Editing a nanobody against Enterococcus DhaM

The target was DhaM, the phosphoryl donor subunit of dihydroxyacetone kinase from Enterococcus.

Target sequence: MNGILLVSHSKKITDGLKEMIEEMIGTDSKASIYSLGGMEDGRLGTSATKILDGIQECKDFRNIFIFCDIGSAVLSAEVAIEMASEELLKKIMLIDAPLVEGAFTVSVQASVMNSKEDILKDILSYY

Starting nanobody, numbered sequentially along the chain: QVQLVESGGGLVQAGGSLRLSCAASGRTSDIASMGWFRQAQGKEREFVATINFDLGITYYTNSVKGRFTISRDDATNTVYLQMNSLKPEDTAIYYCAADNIPRLFRPTEVSVYDYWGQGTQVTVSS

All structures and outcomes here were computed, and no statement about binding was tested by experiment.

The first trial, F105Y in the binder's CDR3, gave a predicted loss against the starting design. F105 had rested against the target's I95, D96, I123, L124 and Y127, whereas tyrosine kept only D96. The binder's neighbouring R106 also lost its salt bridge to D96. The added hydroxyl may have been hard to accommodate on this largely nonpolar patch.

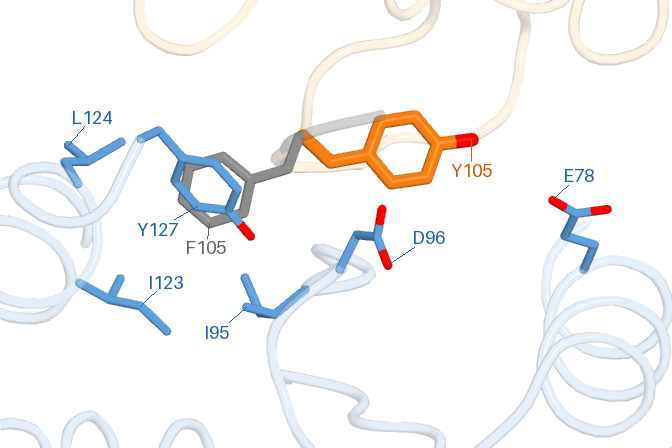
F105Y beside target I95, D96, I123, L124 and Y127, with the old side chain gray, the new one orange and target residues blue. Here and below, any dashes link polar atoms that lie close in one sampled model; the text follows the consensus of the predictions, so the two can differ.

Trial 2 combined F105D with R106H and scored below the starting design. Aspartate kept contact with the target's Y127 but brought a negative charge near D96, while histidine gave up the arginine's salt bridge to that residue. Replacing attraction with repulsion was a plausible cause, though the edits were not separated.

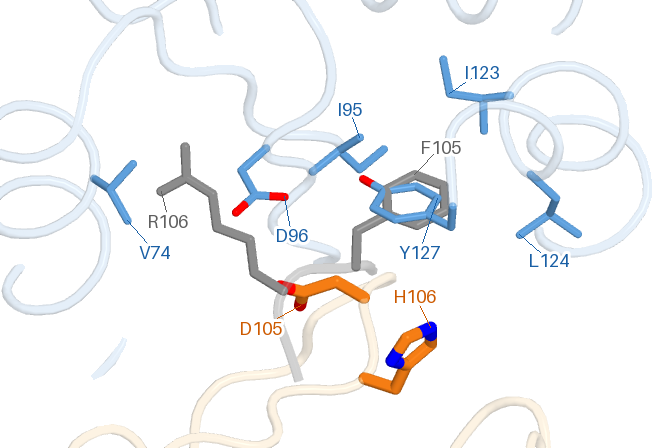
F105D and R106H with target I95, D96, I123, L124 and Y127.

S29T in CDR1 and F105T, paired in trial 3, left the prediction about level. T29 lost the serine's hydrogen bond to the target's E86. T105 gave up the ring's nonpolar contacts but formed a hydrogen bond to target D96, suggesting that a large side chain was dispensable here. The starting design remained the running best.

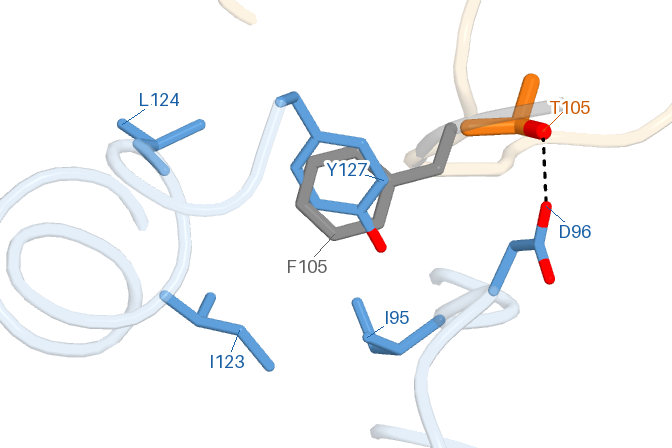
F105T near target I95, D96, I123, L124 and Y127.

Trial 4 made the CDR1 edit D30I, for a predicted gain. The aspartate had sat near the target's E86, which is also negative. Isoleucine only grazed E86, and the binder's R27 now formed a salt bridge with it, although R106 lost its bridge to target D96. The benefit probably came from relieving repulsion. D30I was carried forward in the running best.

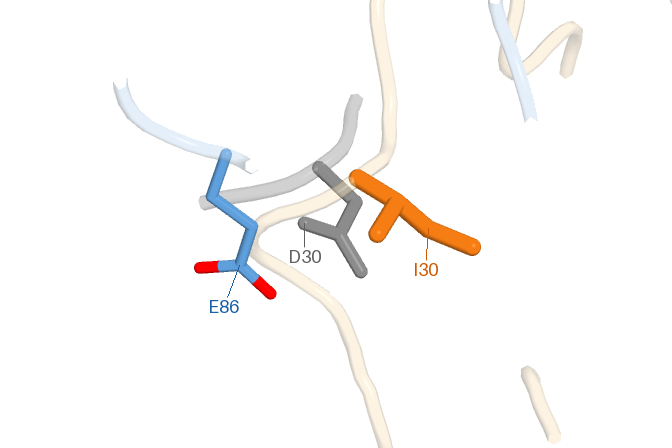
D30I beside target E86.

In trial 5, L55Q in CDR2 and P102I in CDR3 together brought a large predicted loss. Position 55 moved from the target's M93 and E117 to L124. Position 102 traded target I92 for M93 and added a backbone hydrogen bond to D96 alongside that to L94. These shifts suggested that the binder sat differently, perhaps for want of proline's rigidity, but either edit could have been responsible.

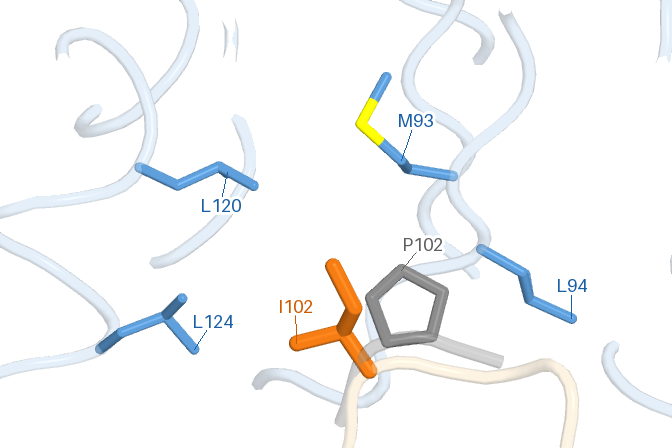
P102I with target M93, L94, L120 and L124, the old binder laid onto the new pose.

The CDR2 edit D54S, in trial 6, scored about even with the running best and was not kept. Aspartate had touched the target's M93 and formed a salt bridge with K116, while serine simply made a hydrogen bond to K116. A neutral polar partner apparently served this lysine about as well as a charged one.

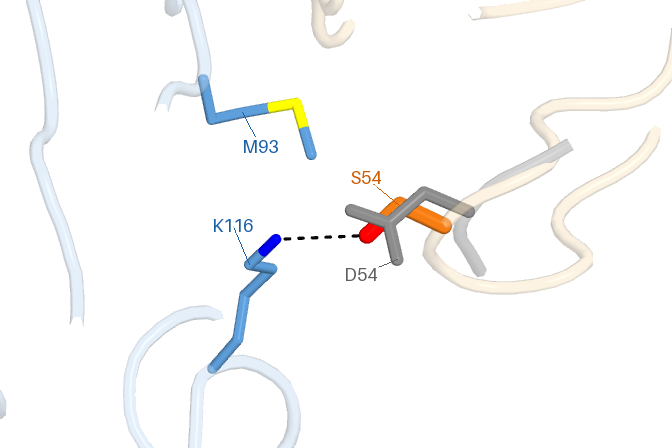
D54S with target M93 and K116.

Trial 7 introduced I101M in CDR3, and the result was a predicted loss. Methionine met the same target residues as isoleucine: E78, I81, E82 and L94. Elsewhere, the binder's S29 lost its hydrogen bond to E86 and R106 regained its bridge to D96. These contacts gave no clear explanation, though the stiffer, branched isoleucine may have fitted better.

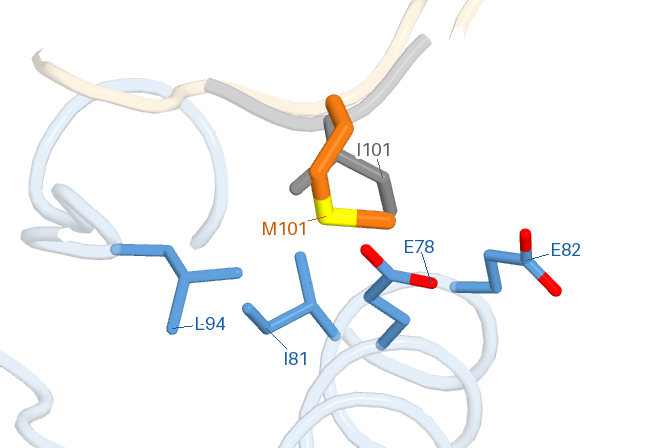
I101M among target E78, I81, E82 and L94.

With S29D and R103P, trial 8 scored far below the running best. The variant could not be placed reliably on the target, so its contacts were unknown. Previously, S29 had made a hydrogen bond to target E86, and R103 in CDR3 had formed a salt bridge with E78 while lying against L94. Both edits removed a partner for a glutamate, and proline may also have strained the loop.

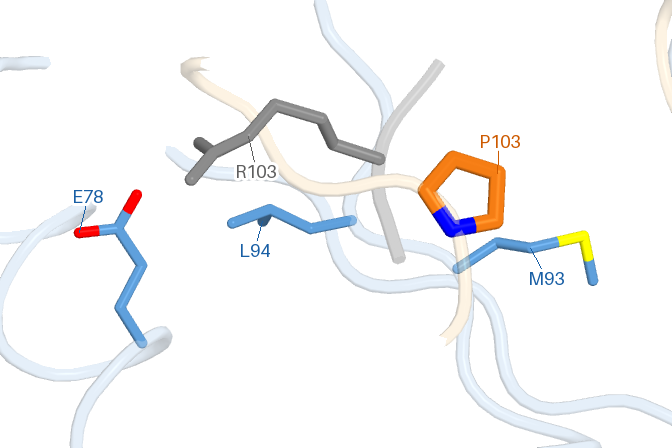
R103P with target E78, M93 and L94.

Trial 9 tested R103D alone and produced a large predicted loss. Again, no dependable binding arrangement emerged. Aspartate could not replace the arginine's salt bridge to the target's E78, and in the earlier pose it would have brought negative charge to an already acidic surface.

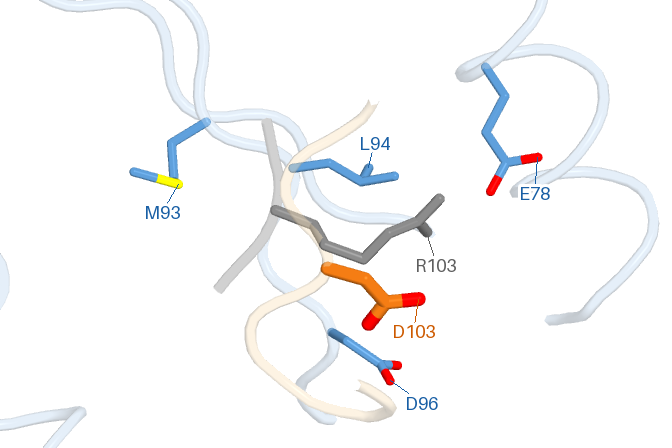
R103D near target E78, M93, L94 and D96, the variant laid onto the earlier design's pose.

F105L, in trial 10, made little difference to the prediction and was not adopted. Leucine retained the target's D96 and Y127 but no longer reached I95, I123 or L124. As with threonine, the ring's extra contacts seemed to have been worth little overall.

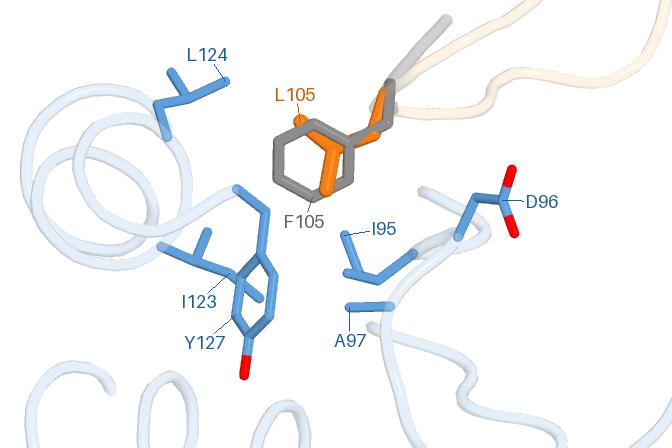
F105L with target I95, D96, I123, L124 and Y127.

Trial 11 joined I57L in CDR2 to L104E in CDR3 and scored far below the running best. Position 57 still touched the target's L124. L104 had nestled among target M93, I95, L120 and L124, with backbone hydrogen bonds to L94 and D96. Glutamate lost L120, L124 and the bond to D96. A charge in this hydrophobic site was the likelier culprit, although it was not tested alone.

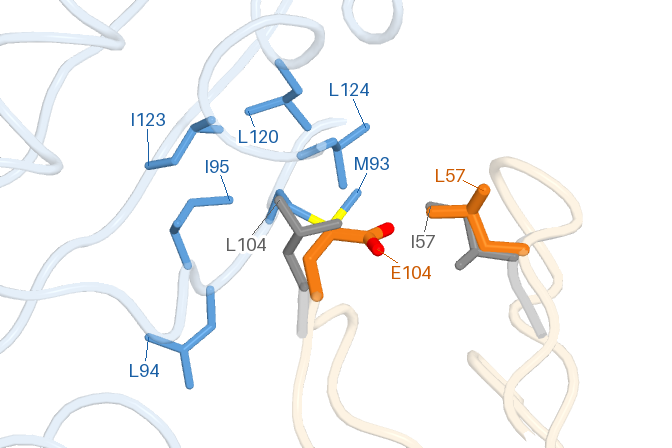
L104E and I57L with target M93, L94, I95, L120 and L124.

A predicted loss followed L104F and F105M in trial 12. F104 kept the leucine's side-chain partners and added the target's I123 and Y127, but lost the backbone hydrogen bond to D96. M105 touched only D96 and Y127, as leucine had without evident cost. This hinted that the bulkier residue at 104 disturbed the backbone pairing.

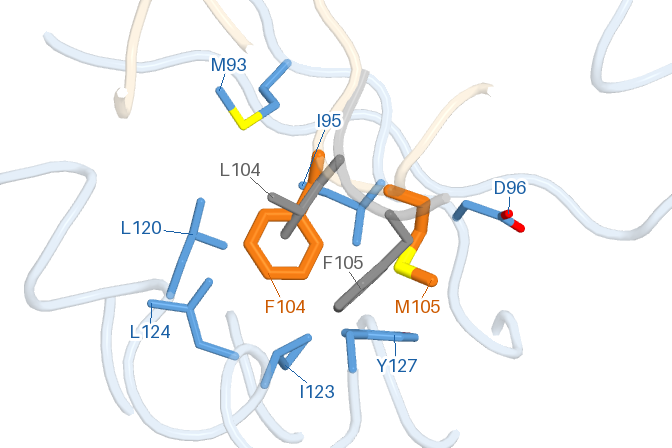
L104F and F105M with target M93, I95, D96, I123, L124 and Y127.

Trial 13 paired I57R with F105G and scored above the running best. R57 preserved the contact with the target's L124 and added a hydrogen bond to the backbone of Y127. G105 merely brushed D96 and Y127, while the binder's L104 gained Y127 and lost L120. The new bond may have helped, as may the room and flexibility of glycine, but their shares were unknown. Both edits were carried forward.

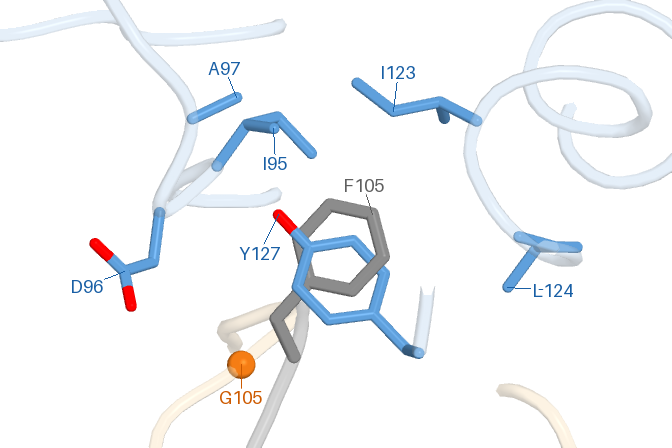
F105G with target I95, D96, I123, L124 and Y127.

In trial 14, the CDR3 edits N100D and G105W gave a large predicted loss. N100 had made a hydrogen bond to the target's E82, whereas aspartate confronted that residue with another negative charge. Tryptophan lay against target D96, I123 and Y127, and the binder's L104 lost its contact with Y127. Repulsion, crowding or both could have accounted for the outcome.

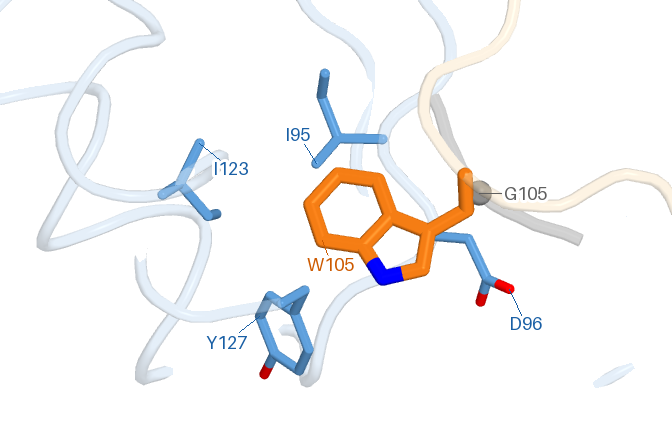
G105W with target I95, D96, I123 and Y127.

R103D and G105Q, combined in trial 15, scored far below the running best. The modelled complex was too uncertain for contacts to be assigned. Reversing the charge of the arginine that paired with target E78 had been similarly damaging by itself, so little could be learned about glutamine at 105.

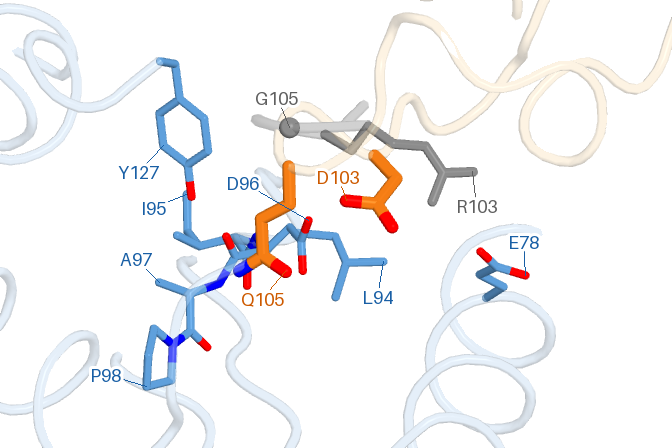
R103D and G105Q near target E78, L94, D96 and Y127, the variant laid onto the earlier design's pose.

Trial 16 made the CDR2 edits D54S and G56S, which yielded a predicted gain. S54 again replaced the salt bridge to the target's K116 with a hydrogen bond, and neither glycine nor serine at 56 made lasting contact with the target. The contacts did not explain the gain. Since D54S alone had been neutral in an earlier design, S56 may have helped by steadying the loop. Both edits entered the running best.

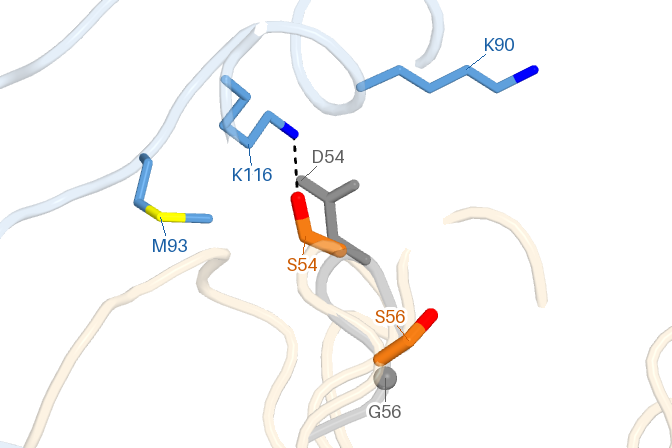
D54S and G56S with target K90, M93 and K116.

For R103T, in trial 17, the predicted loss was large. Threonine only skimmed the target's M93 and L94, and the salt bridge to E78 disappeared. The binder's N100 also lost its hydrogen bond to E82, and R106 lost its hold on E78 and D96. Even a neutral replacement was thus costly, suggesting that arginine both matched the local charge and supported neighbouring contacts.

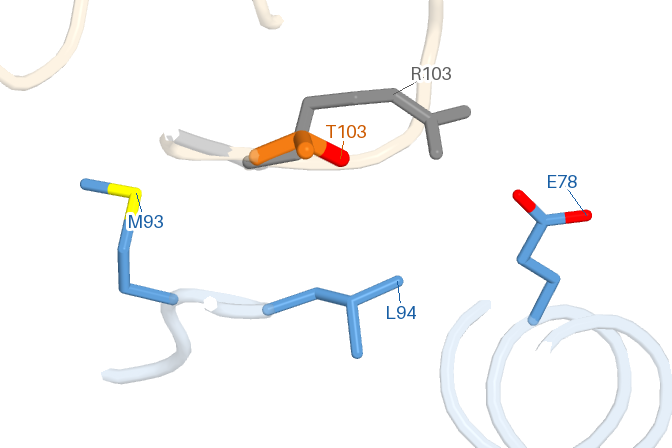
R103T with target E78, M93 and L94.

Trial 18 combined I30M with L104W and scored far below the running best. I30 had been lying against the target's E86 and L89, while methionine settled against neither. W104 kept the backbone hydrogen bonds and the leucine's other contacts except Y127. The binder's S54 and R57 lost their hydrogen bonds to K116 and Y127. The bulky tryptophan may have displaced CDR2, but I30M could also have contributed.

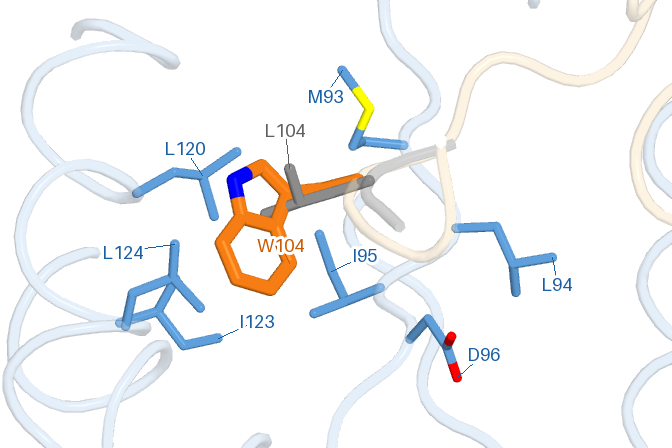
L104W with target M93, L94, I95, D96, I123 and L124.

The best design overall came from trial 16 and carried D30I, D54S, G56S, I57R and F105G. It scored far above the starting design, and its interface was predicted with confidence.

Final sequence: QVQLVESGGGLVQAGGSLRLSCAASGRTSIIASMGWFRQAQGKEREFVATINFSLSRTYYTNSVKGRFTISRDDATNTVYLQMNSLKPEDTAIYYCAADNIPRLGRPTEVSVYDYWGQGTQVTVSS

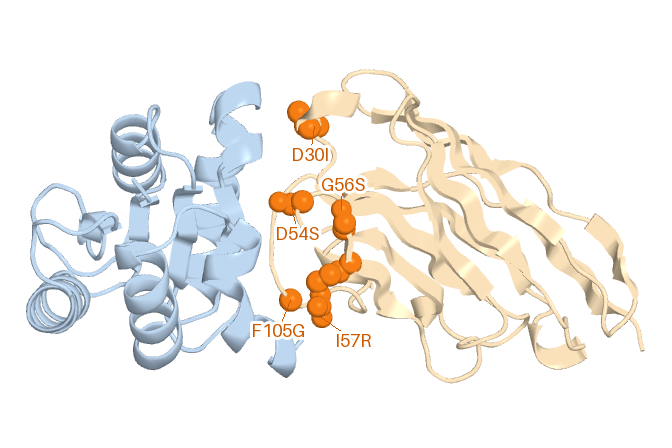
The final complex, with the target pale blue, the binder pale orange and side chains that differ from the start as orange spheres.

The predictions favored a binder whose CDR3 paired with the target's backbone at L94 and D96, through binder positions 102 and 104. Isoleucine was preferred to methionine at 101, against target I81 and L94, and the best design retained proline at 102. Leucine suited 104, among target M93, I95, I123, L124 and Y127, and every variant with a charged or aromatic residue there scored lower. Position 105 needed no large side chain: glycine appeared in the best design and leucine was tolerated, whereas tyrosine was disfavored.

The target's acidic residues favored positive or hydrogen-bonding partners. The clearest case was the binder's R103 facing E78, since every variant lacking it suffered a large predicted loss. In the best design, binder R106 also paired with E78, N100 with E82, and R27 and S29 with E86, while uncharged I30 lay beside E86 and L89. In CDR2, serine at 54 sufficed for target K116, L55 covered M93, and R57 reached L124 and the backbone of Y127. Above all, the predictions argued against adding negative charge near the target's E78, E82, E86 or D96, and against trading a well-fitting side chain for a bulkier one simply to touch more surface.